Reading an antibody interface with a DUF424 family protein

The surface this antibody covers is a patch of helices, loops and a little strand, where hydrophobic side chains lie among polar and charged ones. It belongs to our target, a DUF424 family protein from Candidatus Woesearchaeota archaeon.

Target sequence: MIVKEHRHPDGKIVLAVCDSDLVGKKFEEGDKQLNLASSFYKGSEQEDLTVGDMMRNSDSVSIVGPKAIQLGLNEGIIEQESILTIAGIPYATTPLEKDI

The starting binder, an antibody Fv: VH: EVQLVESGGGLVQPGGSLRLSCSASGFTLRNYNMHWVRQVPGKGLVWISFTAFFRNRIAYADSVRGRFIISRDNAKNTLYLEMNNLRGEDTAVYYCARGNVILNDWGQGTLVTVSS VL: DIQLTQSPDSLAVSLGERATINCKSSQSIYTKNINFYFLNWYQQRPGQPPRLLIHWASERHSGVPDRFSGSGFGTDFTLTITSLQAEDVAIYYCQQYDNGKVTFGQGTKLEIK

Folding the sequences together gives this model.
């Protein structure tokens, strides 16, 4: 999977995760668009175990693609009800406000 | 290495209470969803409860709702199941498990016997 | 609520032969817009806790021998064990997931003939 950490000035981390074969593509469905050519998803290849650890340690995730979504579900980062689709491509975005 | 160790099982009278513990090692409990699953000796697996690591999500099987309380102590890296108003049908081996869609890691179980 | 029905309840198969275990869900176990099957398979050997074999209907878990495979679609799923070995004597469970809730099939006992 392709992942990129986006660090905010306050120290918060947003993790972009995308299936490797989807990075660089655009998808449209009606008025909706999914732009994976954006620099937001231009990261580096990482193994599933590493991506899982990165998700758990981030403050928010943006996850695109069937394999990335499966990993997010396996990790308990996202739930079924938060999964949306554009042109058959599943995606989800969620903040991770962990209990102390 | 991920390990889960259940304790606190034993013999209890109907209407009684027990608290089960699940001690976790090899991972930080705070970052994982956890489940309790039970198995009546000689019978199948039955899911009991889960607790998510964020958004305070907790769920119970209908058979235990209102009687059982799942909780965690992240500082002690321990999951709990408080069982109240126990009945004969609660007699089972109780497993804790780590996972969400898949239950990857399981403990060895602790036996609870509810009998006069 | 979703129910999982396994068949057969028990079977005996000769060493080296093929065993087939079926699991039927009372309804689809994920959204219509994505083709994810929230169905997993577990092995429980006598006196041991369950162990994961197959996840997402067809994906073999790490360390599981190639003789274990999963398949299916919709509501009908199958666990296949080829070249059956003595260590495969166990009870096998299918399991589904729905928004934090987990359901197990009733189990299928596999014995060596």
């Amino acid at each position: 999977m392709i992942v990129k950490e986006h660090r905010h000035p306050d120290g918060k981390i947003v993790l972009a995760v995308c299936d490797s074969d989807l990075v660089g593509k655009k998808f449209e469905e009606g008025d909706k668009q999914l732009n994976l050519a954006s620099s937001f998803y231009k990261g580096s290849e990482q193994e599933d175990l590493t991506v899982g650890d990165m998700m758990r340690n981030s403050d928010s995730v943006s996850i695109v693609g069937p394999k990335a979504i499966q990993l997010g579900l396996n990790e308990g980062i996202i739930e079924q009800e938060s999964i949306l689709t554009i042109a058959g491509i599943p995606y989800a975005t969620t903040p991770l406000e962990k209990d102390i | 290495e991920v390990q889960l160790v259940e304790s606190g099982g034993g013999l209890v009278q109907p209407g009684g209470s027990l608290r089960l513990s699940c001690s976790a090692s090899g991972f930080t409990l705070r970052n994982y969803n956890m489940h309790w699953v039970r198995q009546v000796p000689g019978k199948g697996l039955v899911w009991i409860s889960f607790t998510a690591f964020f958004r305070n999500r907790i769920a119970y099987a209908d058979s235990v709702r209102g009687r059982f309380i799942i909780s965690r102590d992240n500082a002690k890296n321990t999951l709990y199941l408080e069982m109240n108003n126990l009945r004969g049908e609660d007699t089972a081996v109780y497993y804790c498990a780590r996972g969400n869609v898949i239950l990857n890691d399981w403990g060895q179980g602790t036996l609870v016997t509810v009998s006069s | 609520d979703i129910q999982l029905t396994q068949s057969p309840d028990s079977l005996a198969v000769s060493l080296g032969e093929r065993a087939t275990i079926n699991c039927k869900s009372s309804q689809s176990i994920y959204t219509k817009n994505i083709n994810f099957y929230f169905l997993n398979w577990y092995q429980q050997r006598p006196g041991q806790p369950p162990r994961l074999l197959i996840h997402w209907a067809s994906e073999r878990h790490s360390g599981v021998p190639d003789r274990f495979s999963g398949s299916g679609f919709g509501t009908d799923f199958t666990l296949t064990i080829t070249s059956l070995q003595a260590e495969d004597v166990a009870i096998y469970y299918c399991q589904q997931y729905d928004n934090g809730k987990v359901t197990f099939g009733q189990g299928t006992k596999l014995e060596i003939k």

All structures and binding outcomes here are computed, not measured. Binder residues are marked heavy or light, unmarked residues belong to the target, and numbering runs sequentially along each chain. Each mutant is built on and compared with the baseline, the best design so far.

Could heavy Y32→L with heavy N100→S weaken the interaction with the target?

Result: Yes, it likely weakens it greatly. In the baseline, heavy Y32 in CDR-H1 lies against R56 and hydrogen bonds to it, while heavy N100 in CDR-H3 bonds to the L73 backbone and touches G76. The mutant has no reliable modelled placement, so its contacts are unknown.

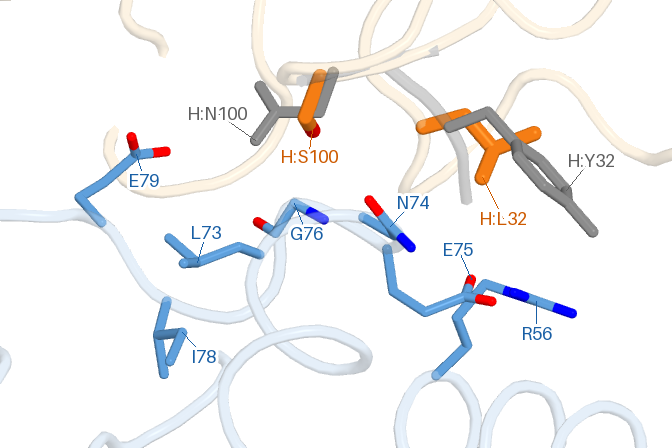
Heavy Y32→L and N100→S overlaid on the baseline pose near R56, L73 and G76, with old side chains gray, new ones orange and target residues blue. These views use one predicted model apiece and draw its polar contacts as dashes; the description keeps to bonds found in a majority of the models.

Is a mutant with heavy Y32→R, light I29→Y and light N99→L expected to keep, gain or lose binding?

Result: It is likely to lose a great deal. Originally, light I29 grazes Q80 and light N99 bonds to it through its own backbone. No dependable pose emerges for the mutant, but arginine at heavy 32 would put a positive charge beside R56, so repulsion may contribute.

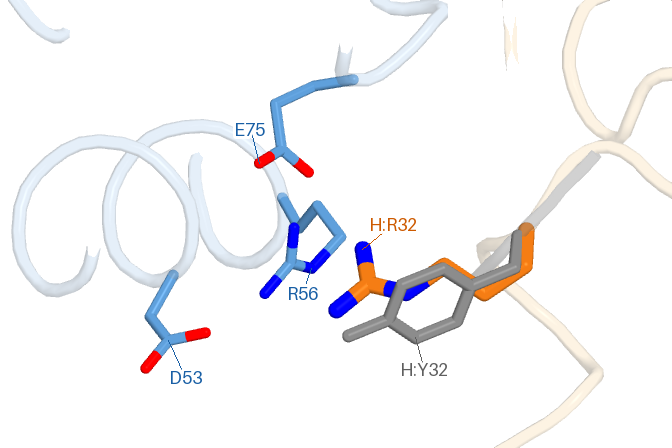
Heavy Y32→R overlaid on the baseline pose near D53, R56 and E75.

Is the mutant with heavy F54→N, light F36→V and light N99→Y predicted to bind more strongly?

Result: No, it appears to bind more weakly. Heavy F54 in CDR-H2 rests on I77, whereas asparagine only brushes E97. The small valine at light 36 gives up the ring's contacts with P66, I69 and Q70, and heavy R55 loses its bond to T94. New packing by light Y99 on Q80 and E81 apparently cannot compensate.

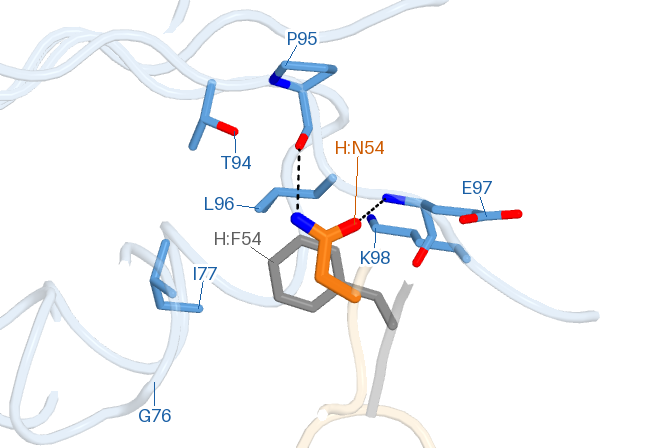
Heavy F54→N with I77 and the target stretch from T94 to K98.

Does the antibody bind the target better with heavy R57→N and heavy I102→H?

Result: No, it is predicted to bind far worse. The salt bridge from heavy R57 to E79 disappears with the charge. Heavy 102 leaves N74 and hydrogen bonds to D48 as the antibody adopts a different pose, suggesting that the old contacts help set its orientation.

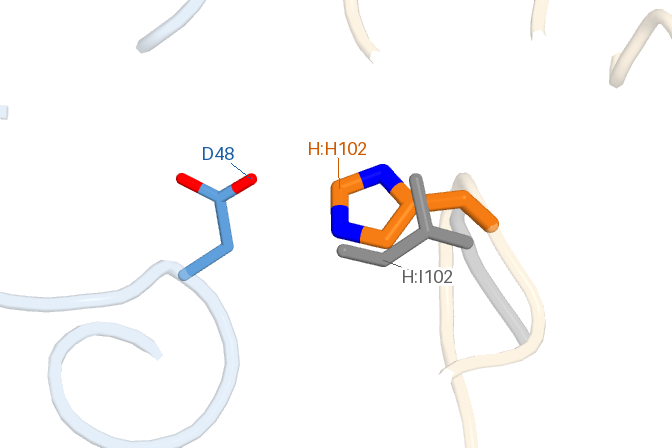
Heavy I102→H near D48, with the baseline binder overlaid on the mutant's pose.

Could heavy F53→S, light I34→Q and light Y97→K weaken the interaction?

Result: Yes, they likely weaken it severely. In the baseline, heavy F53 meets I77 and K98, light I34 sits against P90, and light Y97 bonds to E79 and leans on Q80. Replacing them with polar or charged residues plausibly strips away packing, although the mutant's pose is too uncertain to tell.

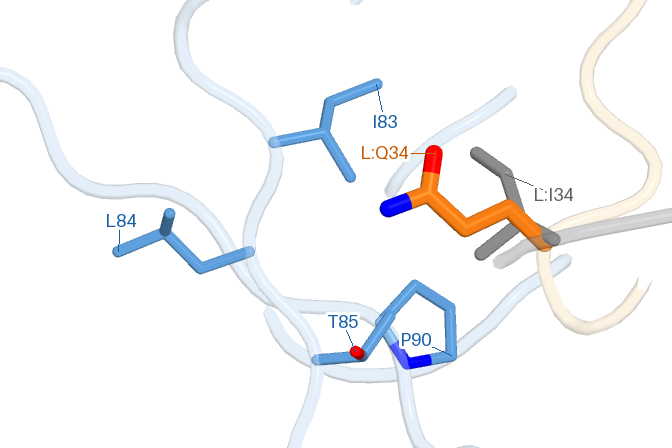
Light I34→Q with I83, T85 and P90.

Should we expect heavy F54→N with heavy I102→L to keep, gain or lose binding?

Result: It is likely to lose binding. Leucine preserves the contact with N74, but asparagine only skims I77 and its surroundings. Hydrogen bonds appear from heavy N74 to D99 and light E59 to Q70, while light N99 loses its bond to Q80. The missing ring is a reasonable suspect, though it is not tested alone.

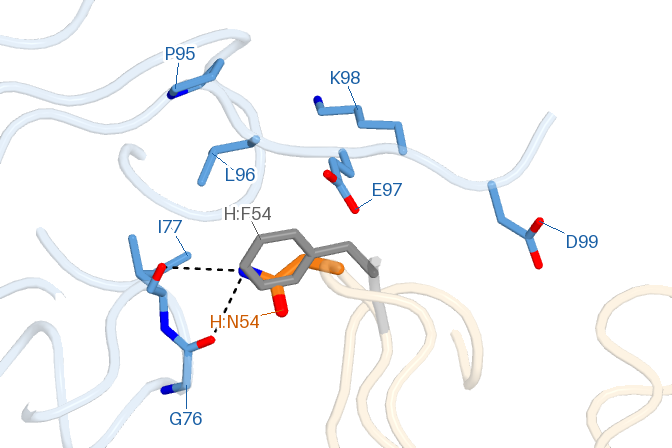
Heavy F54→N with G76, I77, L96 and E97.

Is the mutant with heavy V101→E, light F38→H and light N99→S predicted to bind more strongly?

Result: No, it appears much weaker. Heavy V101 and light F38 both cover L73 in the baseline, and light F38 and N99 contact Q80. A carboxylate beside that leucine could be costly to bury, but there is no trustworthy mutant pose to check this against.

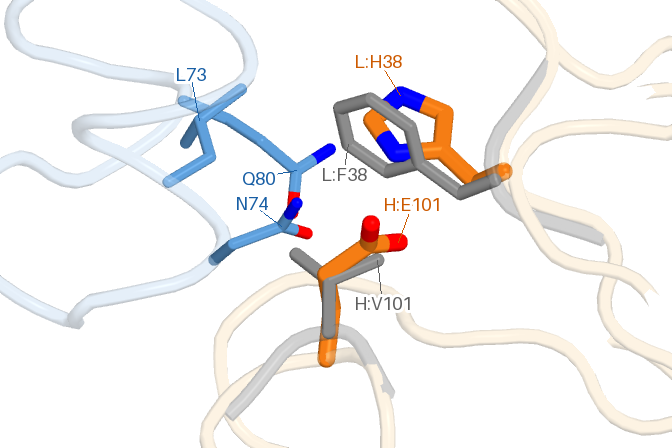
Heavy V101→E and light F38→H overlaid on the baseline pose near L73, N74 and Q80.

Does the antibody bind better with heavy F54→H and heavy R55→K?

Result: Yes, it is predicted to bind better. Histidine keeps a ring against I77, adds packing on L96, E97 and K98, and hydrogen bonds to the G76 and I77 backbone, which a phenyl ring cannot do. Lysine retains the T94 bond, adds bonds to the P95 and E97 backbone, and forms a salt bridge with E97. Heavy F53 also reaches L96. The pair seems to suit these loops, and both substitutions enter the baseline.

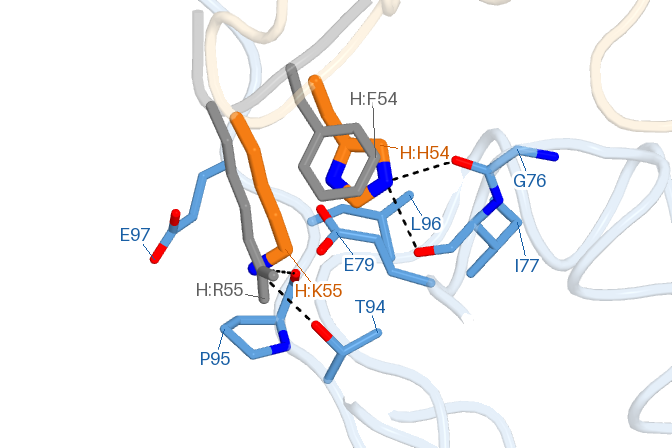
Heavy F54→H and R55→K with G76, I77 and T94 through E97.

Could heavy N31→F with light D98→G weaken the interaction?

Result: Yes, it likely weakens it. Phenylalanine still touches R56 but cannot make heavy N31's hydrogen bond to K98. Glycine drops a faint contact with Q80. Heavy H54 also loses its I77 packing and heavy K55 its E97 salt bridge, so the cost may be partly indirect.

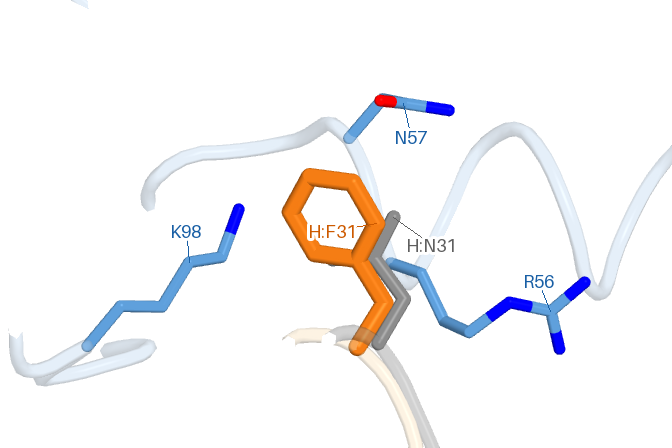
Heavy N31→F with R56, N57 and K98.

Is heavy N31→Y with heavy Y32→R expected to keep, gain or lose binding?

Result: A large loss is likely. The hydrogen bonds to K98 and R56 go, and heavy F53 comes away from L96 and K98. The new arginine finds a salt bridge with E75 but sits close to the positive R56, which may offset that attraction.

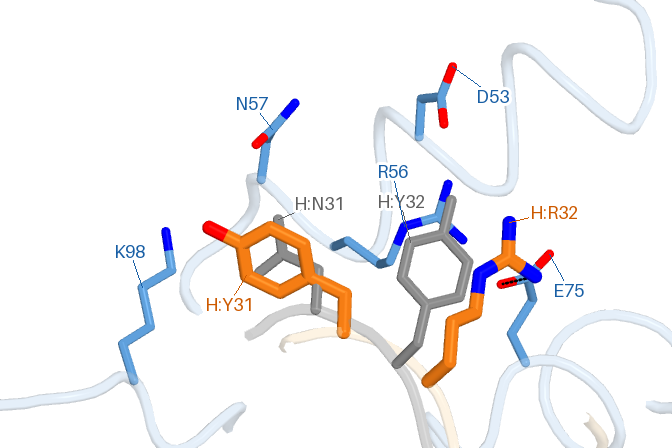
Heavy N31→Y and Y32→R with R56, E75 and K98.

Is the mutant with heavy R30→T and light E59→P predicted to bind more strongly?

Result: No, it appears far weaker, with no convincing pose. In the baseline, heavy R30 only grazes K98 and D99, and light E59 only grazes Q70, so these contacts do not explain the loss. Proline might disturb the shape of CDR-L2.

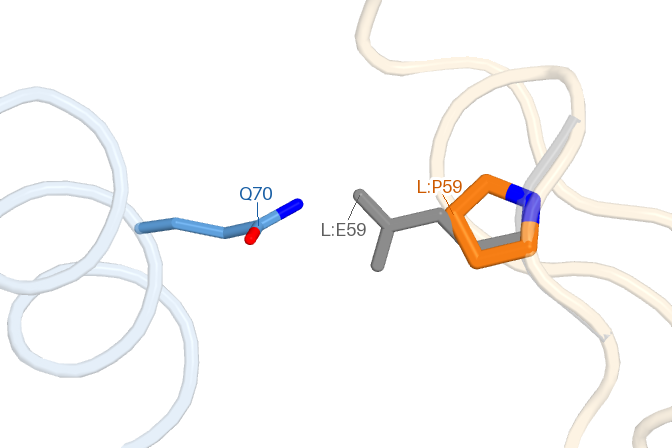
Light E59→P overlaid on the baseline pose near Q70.

Does the antibody bind better with heavy Y32→H, heavy R57→K and light Y97→F?

Result: No, predicted binding is far worse, conservative as these changes look. Histidine stays against R56 without tyrosine's hydrogen bond. Lysine keeps the E79 salt bridge without arginine's packing, and light 97 loses its faint touch on Q80. Heavy N31 also releases R56 and K98, so several small losses may add up.

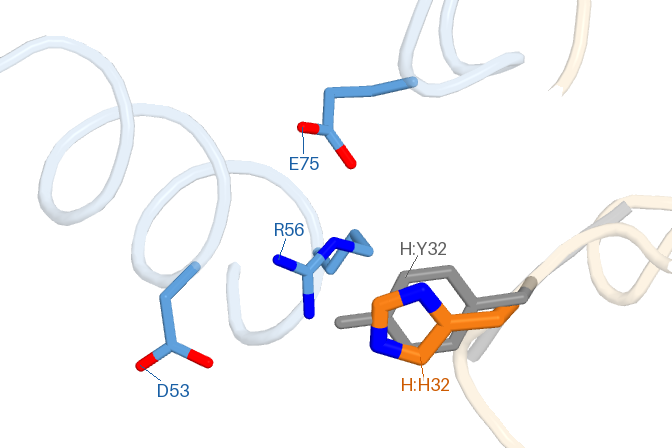
Heavy Y32→H with D53, R56 and E75.

Could heavy I102→L, light F36→L and light F38→Q weaken the interaction?

Result: Unlikely; they are predicted to strengthen it, and all three join the baseline. Heavy L102 stays on N74. In CDR-L1, light F36 has no stable contact in the preceding baseline, whereas leucine rests on Q70. Glutamine at light 38 gives up L73 and Q80, but light T31 now meets Q80, heavy V101 meets N74, and heavy N31 bonds to N57. Some other contacts fade, so the gain may reflect a better overall fit.

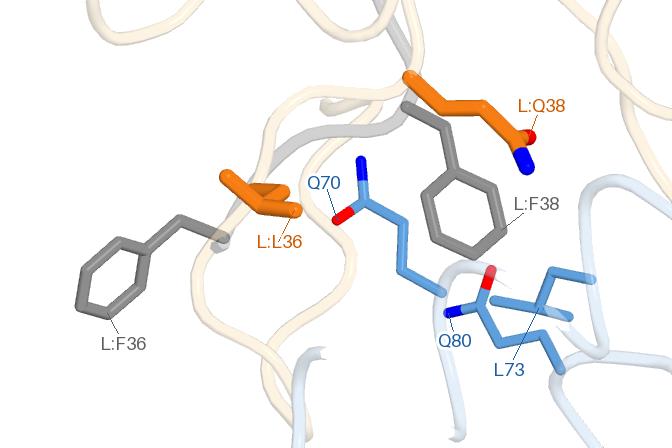
Light F36→L and F38→Q with Q70, L73 and Q80.

Should heavy N31→L with heavy A52→R keep, gain or lose binding?

Result: It is likely to lose binding. Arginine makes a salt bridge with E79 where alanine has no lasting contact. However, leucine trades hydrogen bonds to N57 and K98 for packing on R56, and heavy K55 loses its T94 and P95 bonds and its E97 salt bridge. These losses seem to outweigh the new charge pair.

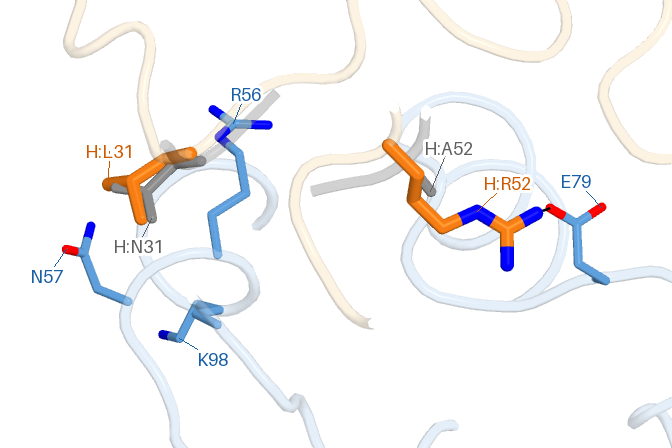
Heavy N31→L and A52→R with R56, N57, E79 and K98.

Is the mutant with heavy H54→R and light N99→L predicted to bind more strongly?

Result: No, it appears much weaker. Arginine keeps the I77 backbone bond and L96 contact, but loses the G76 bond and packing on I77 and E97, perhaps because a flexible chain fits less snugly than a ring. Light L99 settles against E79 and E81, while heavy N31 and K55 lose their bonds to K98 and T94, respectively.

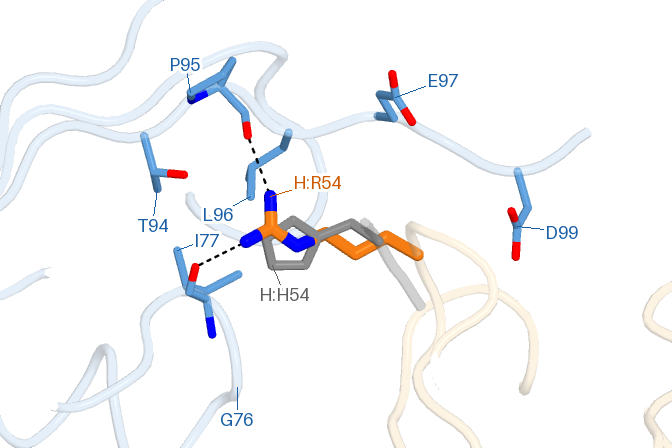
Heavy H54→R with G76, I77, L96 and E97.

The best design therefore carries heavy F54→H, R55→K and I102→L with light F36→L and F38→Q. It is predicted to bind far better than the start, with a confidently modelled interface.

Final sequence: VH: EVQLVESGGGLVQPGGSLRLSCSASGFTLRNYNMHWVRQVPGKGLVWISFTAFHKNRIAYADSVRGRFIISRDNAKNTLYLEMNNLRGEDTAVYYCARGNVLLNDWGQGTLVTVSS VL: DIQLTQSPDSLAVSLGERATINCKSSQSIYTKNINLYQLNWYQQRPGQPPRLLIHWASERHSGVPDRFSGSGFGTDFTLTITSLQAEDVAIYYCQQYDNGKVTFGQGTKLEIK

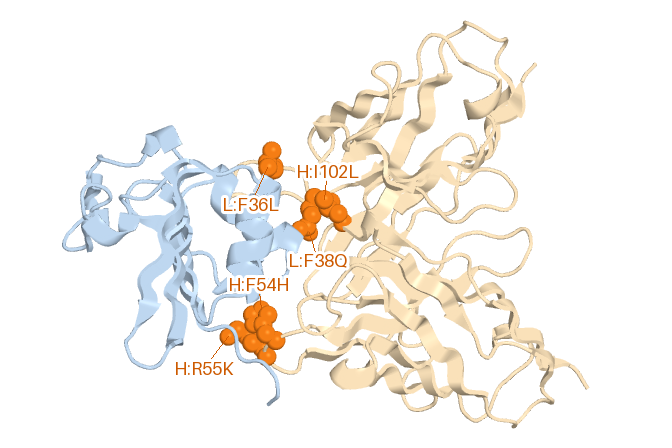
The final complex, with the target pale blue, the binder pale orange and side chains that differ from the start as orange spheres.

What does this target want? The predictions favor a CDR-H2 that combines packing with polar contacts: phenylalanine at heavy 53 against I77 and L96, a hydrogen-bonding histidine ring at heavy 54, lysine at heavy 55 for T94 through E97, and arginine at heavy 57 for E79. They also favor asparagine at heavy 31 for N57 and K98, and tyrosine at heavy 32 for R56. Along the helix from P66 to N74, the best model uses aliphatic side chains at heavy 101 and 102 and light 34 and 36, supported by hydrogen bonds from heavy N100, light W56 and light E59.

Because substitutions always come in groups, the warnings are inferences. The predictions disfavor bulky hydrophobic residues at heavy 31, replacing heavy Y32, asparagine or arginine at heavy 54, and a negative charge facing L73. They favor preserving the existing hydrogen bonds over trading them for a new salt bridge.